Minibinder variants against a DUF86 domain-containing protein

The site on this DUF86 domain-containing protein from Thermococci posed a problem of mixed chemistry. Its largely helical surface set aliphatic and aromatic side chains next to several carboxylates, so a binder had to cover nonpolar groups without leaving the neighbouring charges short of water or a partner.

Target sequence: MNVEYIVESIELIKEAMPDSLEEFKLMGLAKDGIYKRLEFAIQALLEGLSELGRKREIIALSYSDLIRSLEEKGILPKETAEKAEFLAQLREVLIYDYDLMNDEIAFRNMEEYIEYVRELLEFLRGVEG

Starting minibinder, 63 residues: GLQDAIRRIRAIVRRAADSKDATGAGDAAQAVVDSDDNTPAEKAELRRVVKRLTTFFLKPLER

Computed backbone of the complex, before any changes:
């Protein structure tokens, strides 16, 4: 798992996020950069989960199946598995539903998204470390 | 077909987001999923789409 990339991604997104929705709406391509960096940070976390799954000999057809299996085996606590599934679905939104992104919703929830990324990262560092 | 159903669900979600009003949007999206025009496999995929769009676009509007 690329820990440094995920940590840097959290820091860059926090630094790039403006103080107001009005500023966020006016960012242009820099806003797209925030969304893309969030997608890649989540991807790096999911690759970490996939590595954990391989070490436990889990065969999964999707990240959602992988997360469910890790929870069922007692490797992921329920709360952690719920946040991992949320992030897996957020990644799907960023890839396949990007044209539906609403600036107000994203601005309001960005801190929660980043916090879930940080929490899952901290969990995976503790298990893999 | 499946693409038409996805397009209709996305339109429902976009209208709710644009108006900042999710009233009835979940029921309307579910009605698209439940149409007799959809095969069981298509309904399963549409349920995943509706769940994802509800989580990220409709539920945040209920506040």
């Amino acid at each position: 798992m690329n820990v440094e990339y995920i940590v840097e991604s959290i820091e860059l997104i926090k630094e790039a996020m403006p103080d107001s929705l009005e500023e966020f709406k006016l960012m242009g391509l820099a806003k797209d950069g925030i969304y893309k960096r969030l997608e890649f940070a989540i991807q790096a976390l999911l690759e970490g989960l996939s590595e954990l799954g391989r070490k436990r000999e889990i065969i999964a057809l999707s990240y959602s199946d992988l997360i469910r299996s890790l929870e069922e085996k007692g490797i992921l606590p329920k709360e952690t598995a719920e946040k991992a599934e949320f992030l897996a679905q957020l990644r799907e939104v960023l890839i396949y539903d990007y044209d539906l992104m609403n600036d107000e919703i994203a601005f309001r929830n960005m801190e929660e998204y980043i916090e879930y990324v940080r929490e899952l990262l901290e969990f995976l560092r503790g298990v893999e470390g | 077909g499946l693409q038409d159903a996805i397009r209709r669900i996305r339109a429902i979600v976009r209208r709710a987001a644009d108006s900042k009003d999710a009233t009835g949007a979940g029921d309307a999206a579910q009605a698209v999923v439940d149409s007799d025009d959809n095969t069981p496999a298509e309904k399963a995929e549409l349920r995943r789409v509706v769940k994802r769009l509800t989580t990220f676009f409709l539920k945040p509007l209920e506040r």

All structures here were computed, and every effect on binding came from a calculated assessment of the interface, with nothing measured. Each candidate carried substitutions in the binder and was compared with its parent, the best design up to that point.

The first candidate was R10M/R14A, in helix 1. R10 had formed salt bridges with target D97 and D99, R14 had engaged both the side chain and backbone of D99, and both had rested against target L100. Predicted binding was weaker. No reliable bound arrangement emerged, plausibly because neutral side chains could not pair with the aspartates.

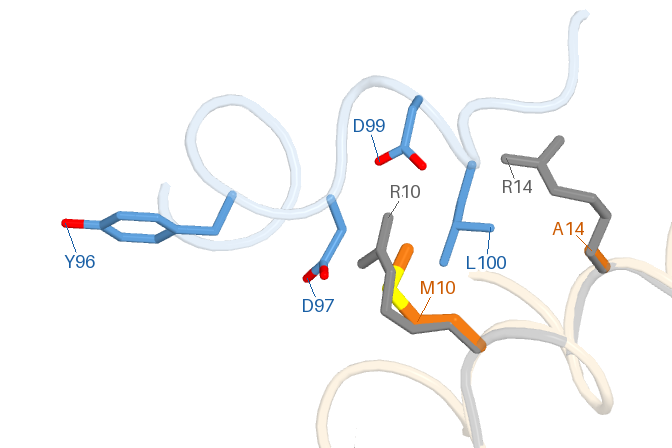
R10M/R14A laid onto the parent's pose near target D97, D99 and L100, with old side chains gray, new ones orange and target residues blue. Dashes in these pictures mark polar contacts in a single prediction; only those that persist from model to model count as bonds in the text.

R10N/L61F changed the same aspartate-binding R10 along with L61, a helix 3 residue that had only grazed target I105 and R108. Predicted affinity fell, and the binder's placement became uncertain. Asparagine lacks the reach and charge of arginine, which may have mattered, although its effect could not be separated from that of the phenylalanine.

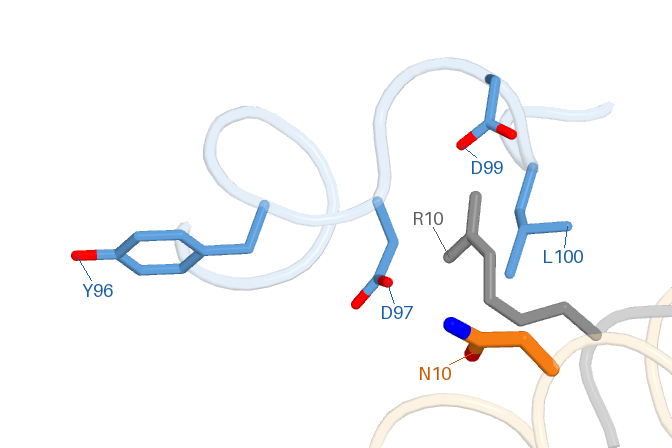
R10N beside target Y96, D97, D99 and L100.

F56M/P60Q altered helix 3. F56 had lain against target F86, Q89, L90 and V93, while P60 had touched target I105 and made a backbone hydrogen bond to R108. The result was a predicted loss. With no dependable model of the complex, the cause stayed open between altered packing at 56 and removal of the rigid proline.

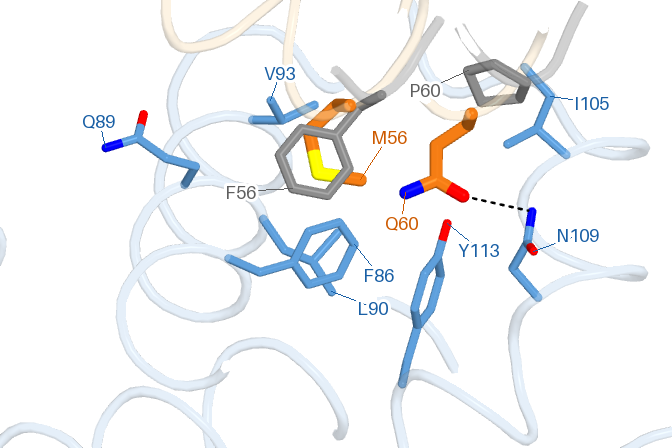
F56M/P60Q with target F86, Q89, L90, V93 and I105.

L61Q stood alone, replacing the leucine that lay at the fringe of target I105 and R108. Predicted binding was reduced, and the complex could not be modelled with confidence. Such faint original contacts did not readily explain this, though the position may have preferred a nonpolar side chain.

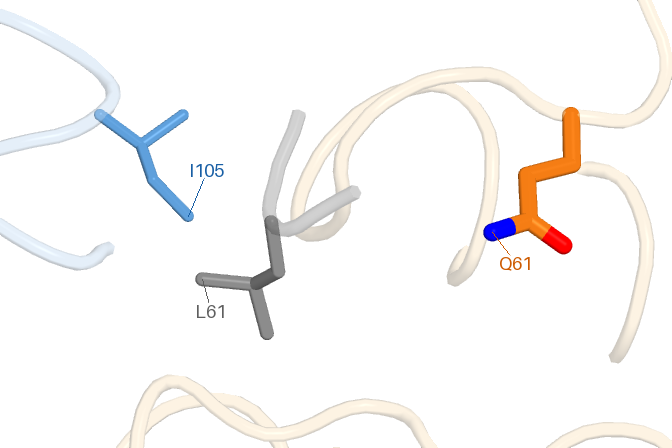
L61Q laid onto the parent's pose beside target I105.

K20M/R52I replaced two basic residues. K20, in a binder loop, had paired with target E104, and R52 in helix 3 had bridged to target D97 while lying along E92 and V93. Predicted binding was improved, and this candidate became the parent. M20 now rested on target E104 and I52 on Q89. Elsewhere, binder A17 gained a backbone hydrogen bond to target N102, binder R48 a salt bridge to E92, and binder L61 firmer contact with I105. These additions may have outweighed the lost ion pairs, but neither substitution could be credited alone.

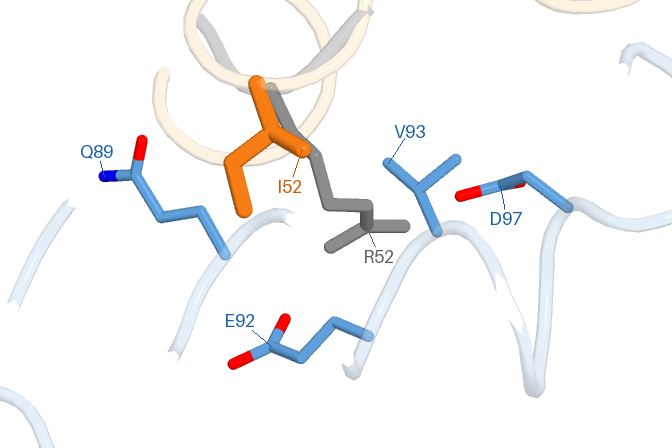
R52I among target Q89, E92, V93 and D97.

R10N/L53Y changed two residues that had both contacted target D97 and L100, with R10 also reaching D99. This candidate was expected to be a much weaker binder, and it had no well-defined position on the target. Loss of the arginine's charge was again a likely contributor, and the larger tyrosine may have added crowding.

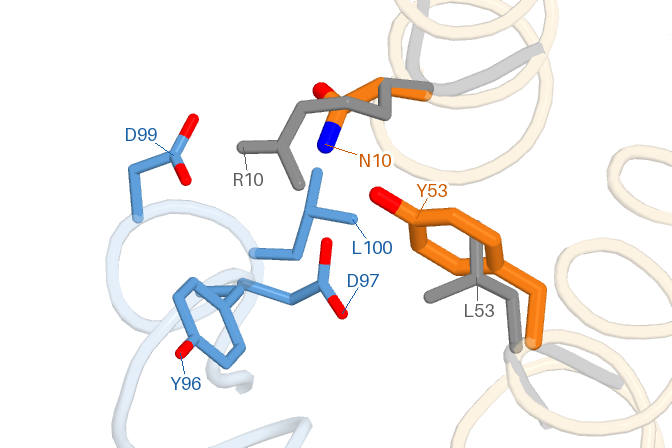
R10N/L53Y laid onto the parent's pose near target D97, D99 and L100.

L61E put a carboxylate in place of the leucine that now leaned on target I105. Predicted affinity fell sharply, leaving no trustworthy bound structure. Taken with L61Q, this suggested that polar side chains were poor partners for the target's isoleucine.

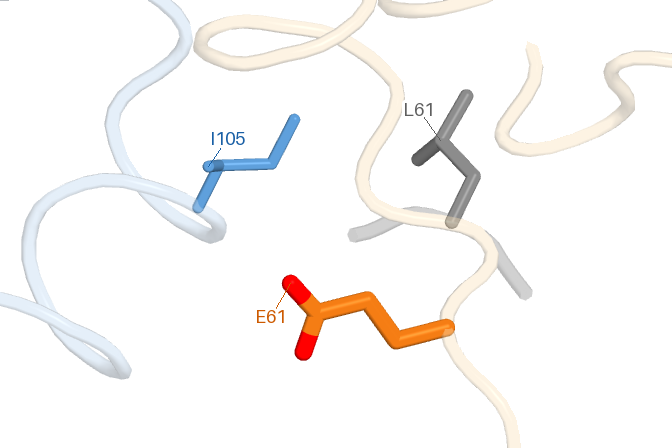
L61E laid onto the parent's pose next to target I105.

R10H/F57L exchanged the arginine spanning target D97 and D99, and the helix 3 phenylalanine covering target V93, L100 and M101. A large predicted loss followed. The new contacts could not be established, but histidine is shorter than arginine and mostly neutral, and leucine offers less surface than phenylalanine, so either could have been responsible.

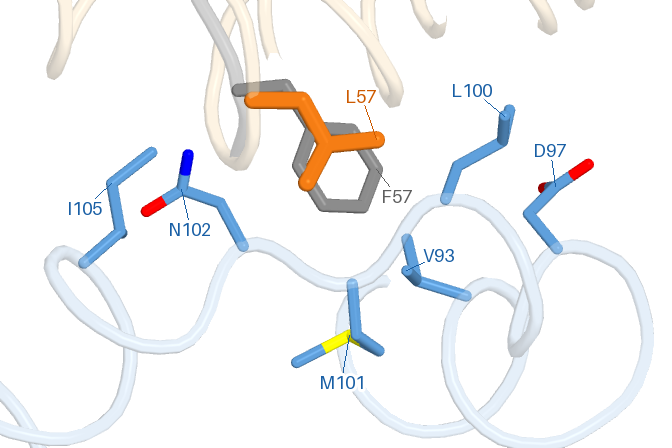
F57L with target V93, L100, M101 and their neighbours.

In R48A/L53F, both in helix 3, the arginine had paired with target E92 and the leucine had sat against target D97 and L100. Predicted binding was weaker. A48 made no lasting contact, whereas F53 kept the leucine's partners. The missing salt bridge or a poorer fit of the ring might have accounted for the difference.

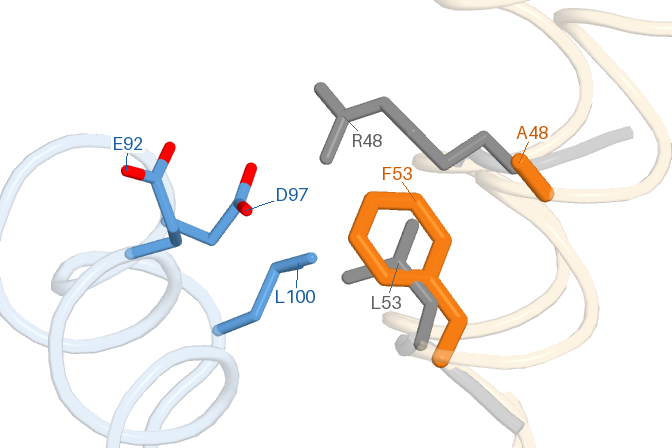
R48A/L53F near target E92, D97 and L100.

R10K/I52Y replaced the arginine at target D97 and D99 and the isoleucine at target Q89. Predicted binding was greatly reduced, and no convincing docked arrangement was found. Lysine keeps the charge but lacks the broad guanidinium group that can engage two carboxylates, a possible explanation that the accompanying tyrosine left unproven.

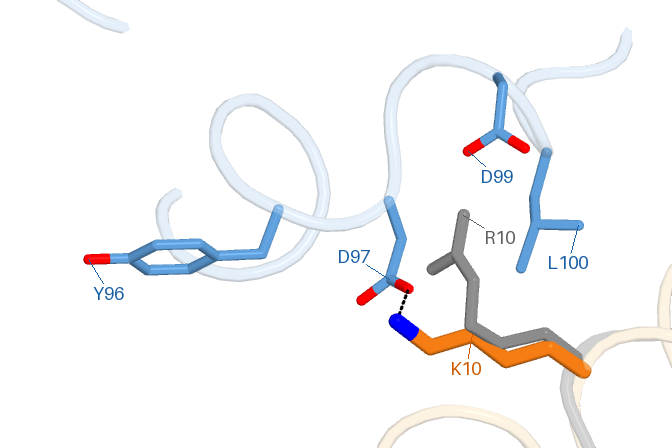
R10K facing target Y96, D97, D99 and L100.

A17I/I52R enlarged the helix 1 alanine that had made a backbone hydrogen bond to target N102, and restored arginine where isoleucine had touched target Q89. Predicted affinity rose, and the new parent thus differed from the start by A17I/K20M. I17 nestled against target L100 and N102. R52 lay across target Q89, E92 and V93 and regained its bridge to D97, while binder R48 lost its pairing with E92. Added nonpolar surface and the restored charge may both have helped.

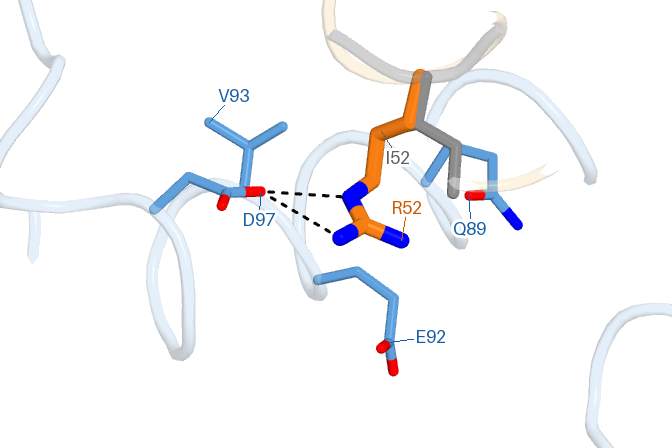
I52R alongside target Q89, E92, V93 and D97.

R52S/F56N removed that arginine, with its bridge to target D97, and the ring that had covered target F86, Q89, L90 and V93. Predicted binding was far weaker, with the binder's location unresolved. Short polar side chains probably could supply neither the ion pair nor the nonpolar cover around target V93.

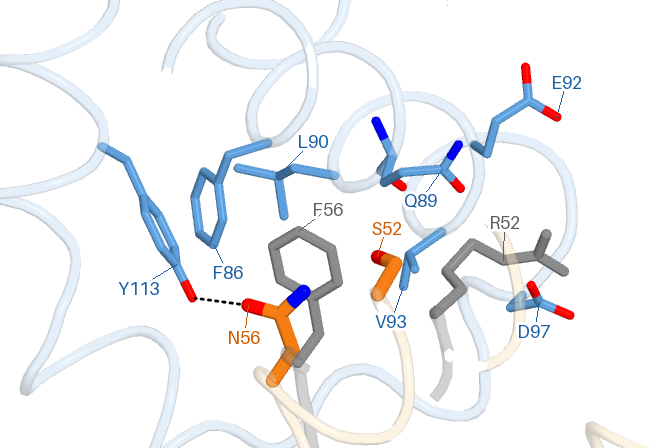
R52S/F56N with target F86, Q89, L90, E92, V93 and D97.

F57D was a single substitution of the phenylalanine seated on target V93, L100 and M101. It brought a large predicted loss. D57 only skimmed target L100, N102 and I105. The likely cost was the lost hydrophobic packing, perhaps compounded by a negative charge near an already acidic surface.

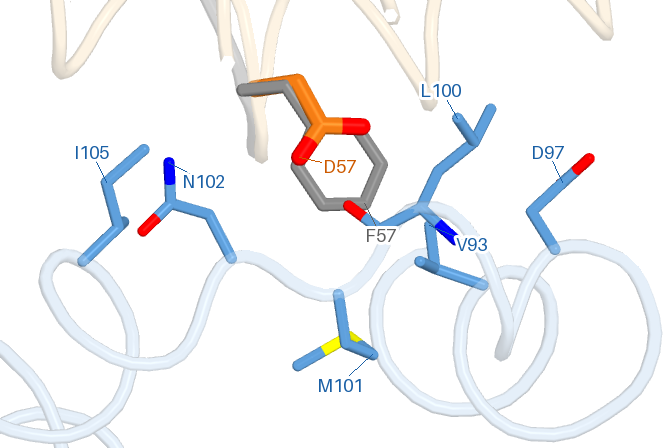
F57D near target V93, L100, M101, N102 and I105.

F56V was a single substitution of the adjacent phenylalanine, which had contacted target F86, Q89, L90 and V93. It brought a large predicted gain and was carried forward. V56 kept all those partners except F86. Binder K51 gained a salt bridge to target E85 and contact with Q89, and binder I17 shifted from target L100 to I105. Binder R14 lost its hydrogen bond to the target D99 backbone, and binder P60 left I105. A smaller side chain that was still nonpolar may have let helix 3 settle more favorably.

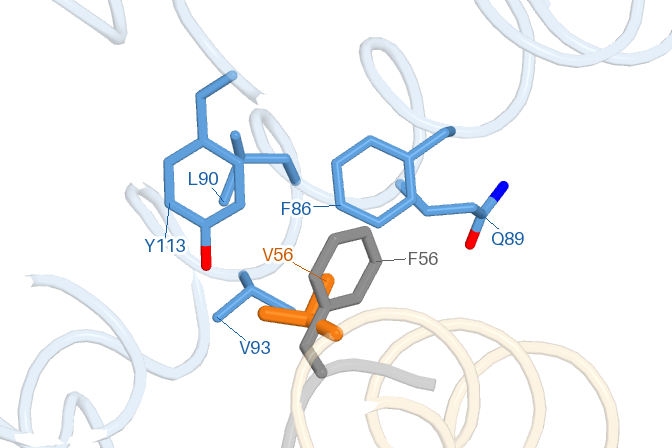
F56V among target F86, Q89, L90, V93 and Y113.

R14E/R52Y changed two arginines. In this parent, R14 had paired with target D99 and touched L100, while R52 had bridged target E92 and D97 and also contacted Q89, V93 and Y96. Predicted affinity fell steeply. E14 had no stable partner, and Y52 kept much of the packing but offered D97 a hydrogen bond in place of an ion pair. Binder R48 paired with target E92 again, while binder M20, L53 and L61 lost contact with target E104, D97 and I105, respectively. Removing positive charge and adding negative charge probably suited this acidic patch poorly.

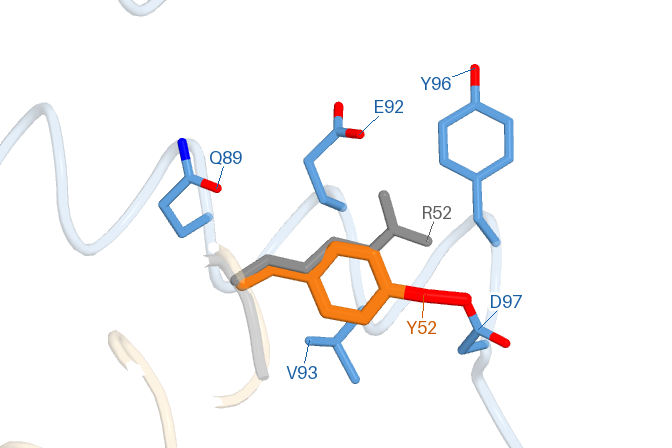
R52Y beside target Q89, E92, V93, Y96 and D97.

R52L/V56W replaced the arginine bridging target E92 and D97 and the valine resting on target Q89, L90 and V93. The candidate was expected to be a far weaker binder. L52 retained some packing but no salt bridges, while W56 extended to target F86 and Y113 and hydrogen bonded to Q89. Among other shifts, binder R48 gained a bridge to target E92, binder K51 lost its bridge to E85, and binder M20 left E104. The tryptophan's wider reach evidently did not compensate for the lost charge, or its bulk itself displaced the helix.

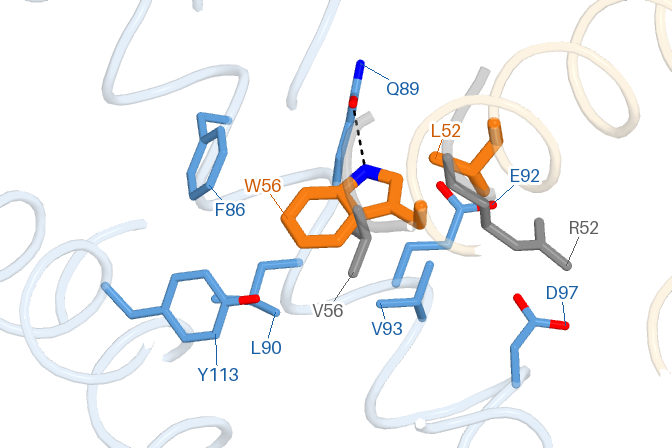
R52L/V56W with target F86, Q89, L90, E92, V93, D97 and Y113.

The best design overall carried A17I/K20M/F56V. Its predicted binding was much stronger than that of the start, and its interface was modelled with confidence.

Final sequence: GLQDAIRRIRAIVRRAIDSMDATGAGDAAQAVVDSDDNTPAEKAELRRVVKRLTTVFLKPLER

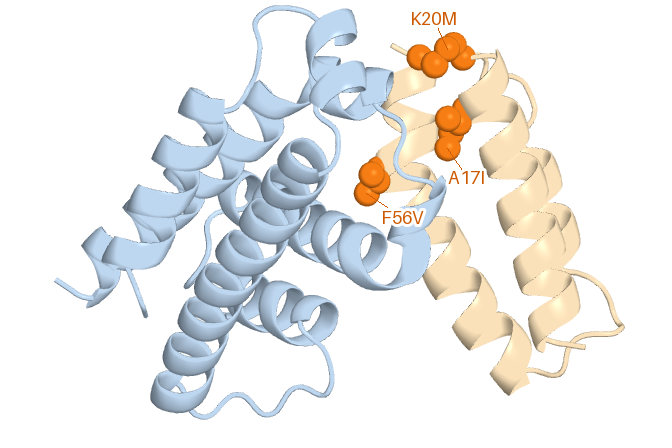
The whole final complex, with the target pale blue, the binder pale orange and the A17I/K20M/F56V side chains as orange spheres.

Taken together, the predictions favored a binder that met the target's carboxylates with positive charge: R10 at target D97 and D99, R14 at D99, R52 at E92 and D97, and K51 at E85. Every candidate that replaced R10 or R14 showed a predicted loss, although each carried a second substitution. The case for R52 was less strict, since isoleucine there had accompanied a predicted gain.

The favored nonpolar face lay on helix 3, with L53 on target L100, a compact valine at 56 on target L90 and V93, phenylalanine at 57 over target V93, L100 and M101, and leucine at 61 against target I105. Single substitutions gave the clearest evidence at 56, 57 and 61, whereas binder I17 and M20, which covered target N102, I105 and E104, were never introduced alone. The predictions argued against polar or acidic residues at 61 and aspartate at 57, and more tentatively against removing the helix 1 arginines at 10 and 14 or placing bulky rings at 53 and 56.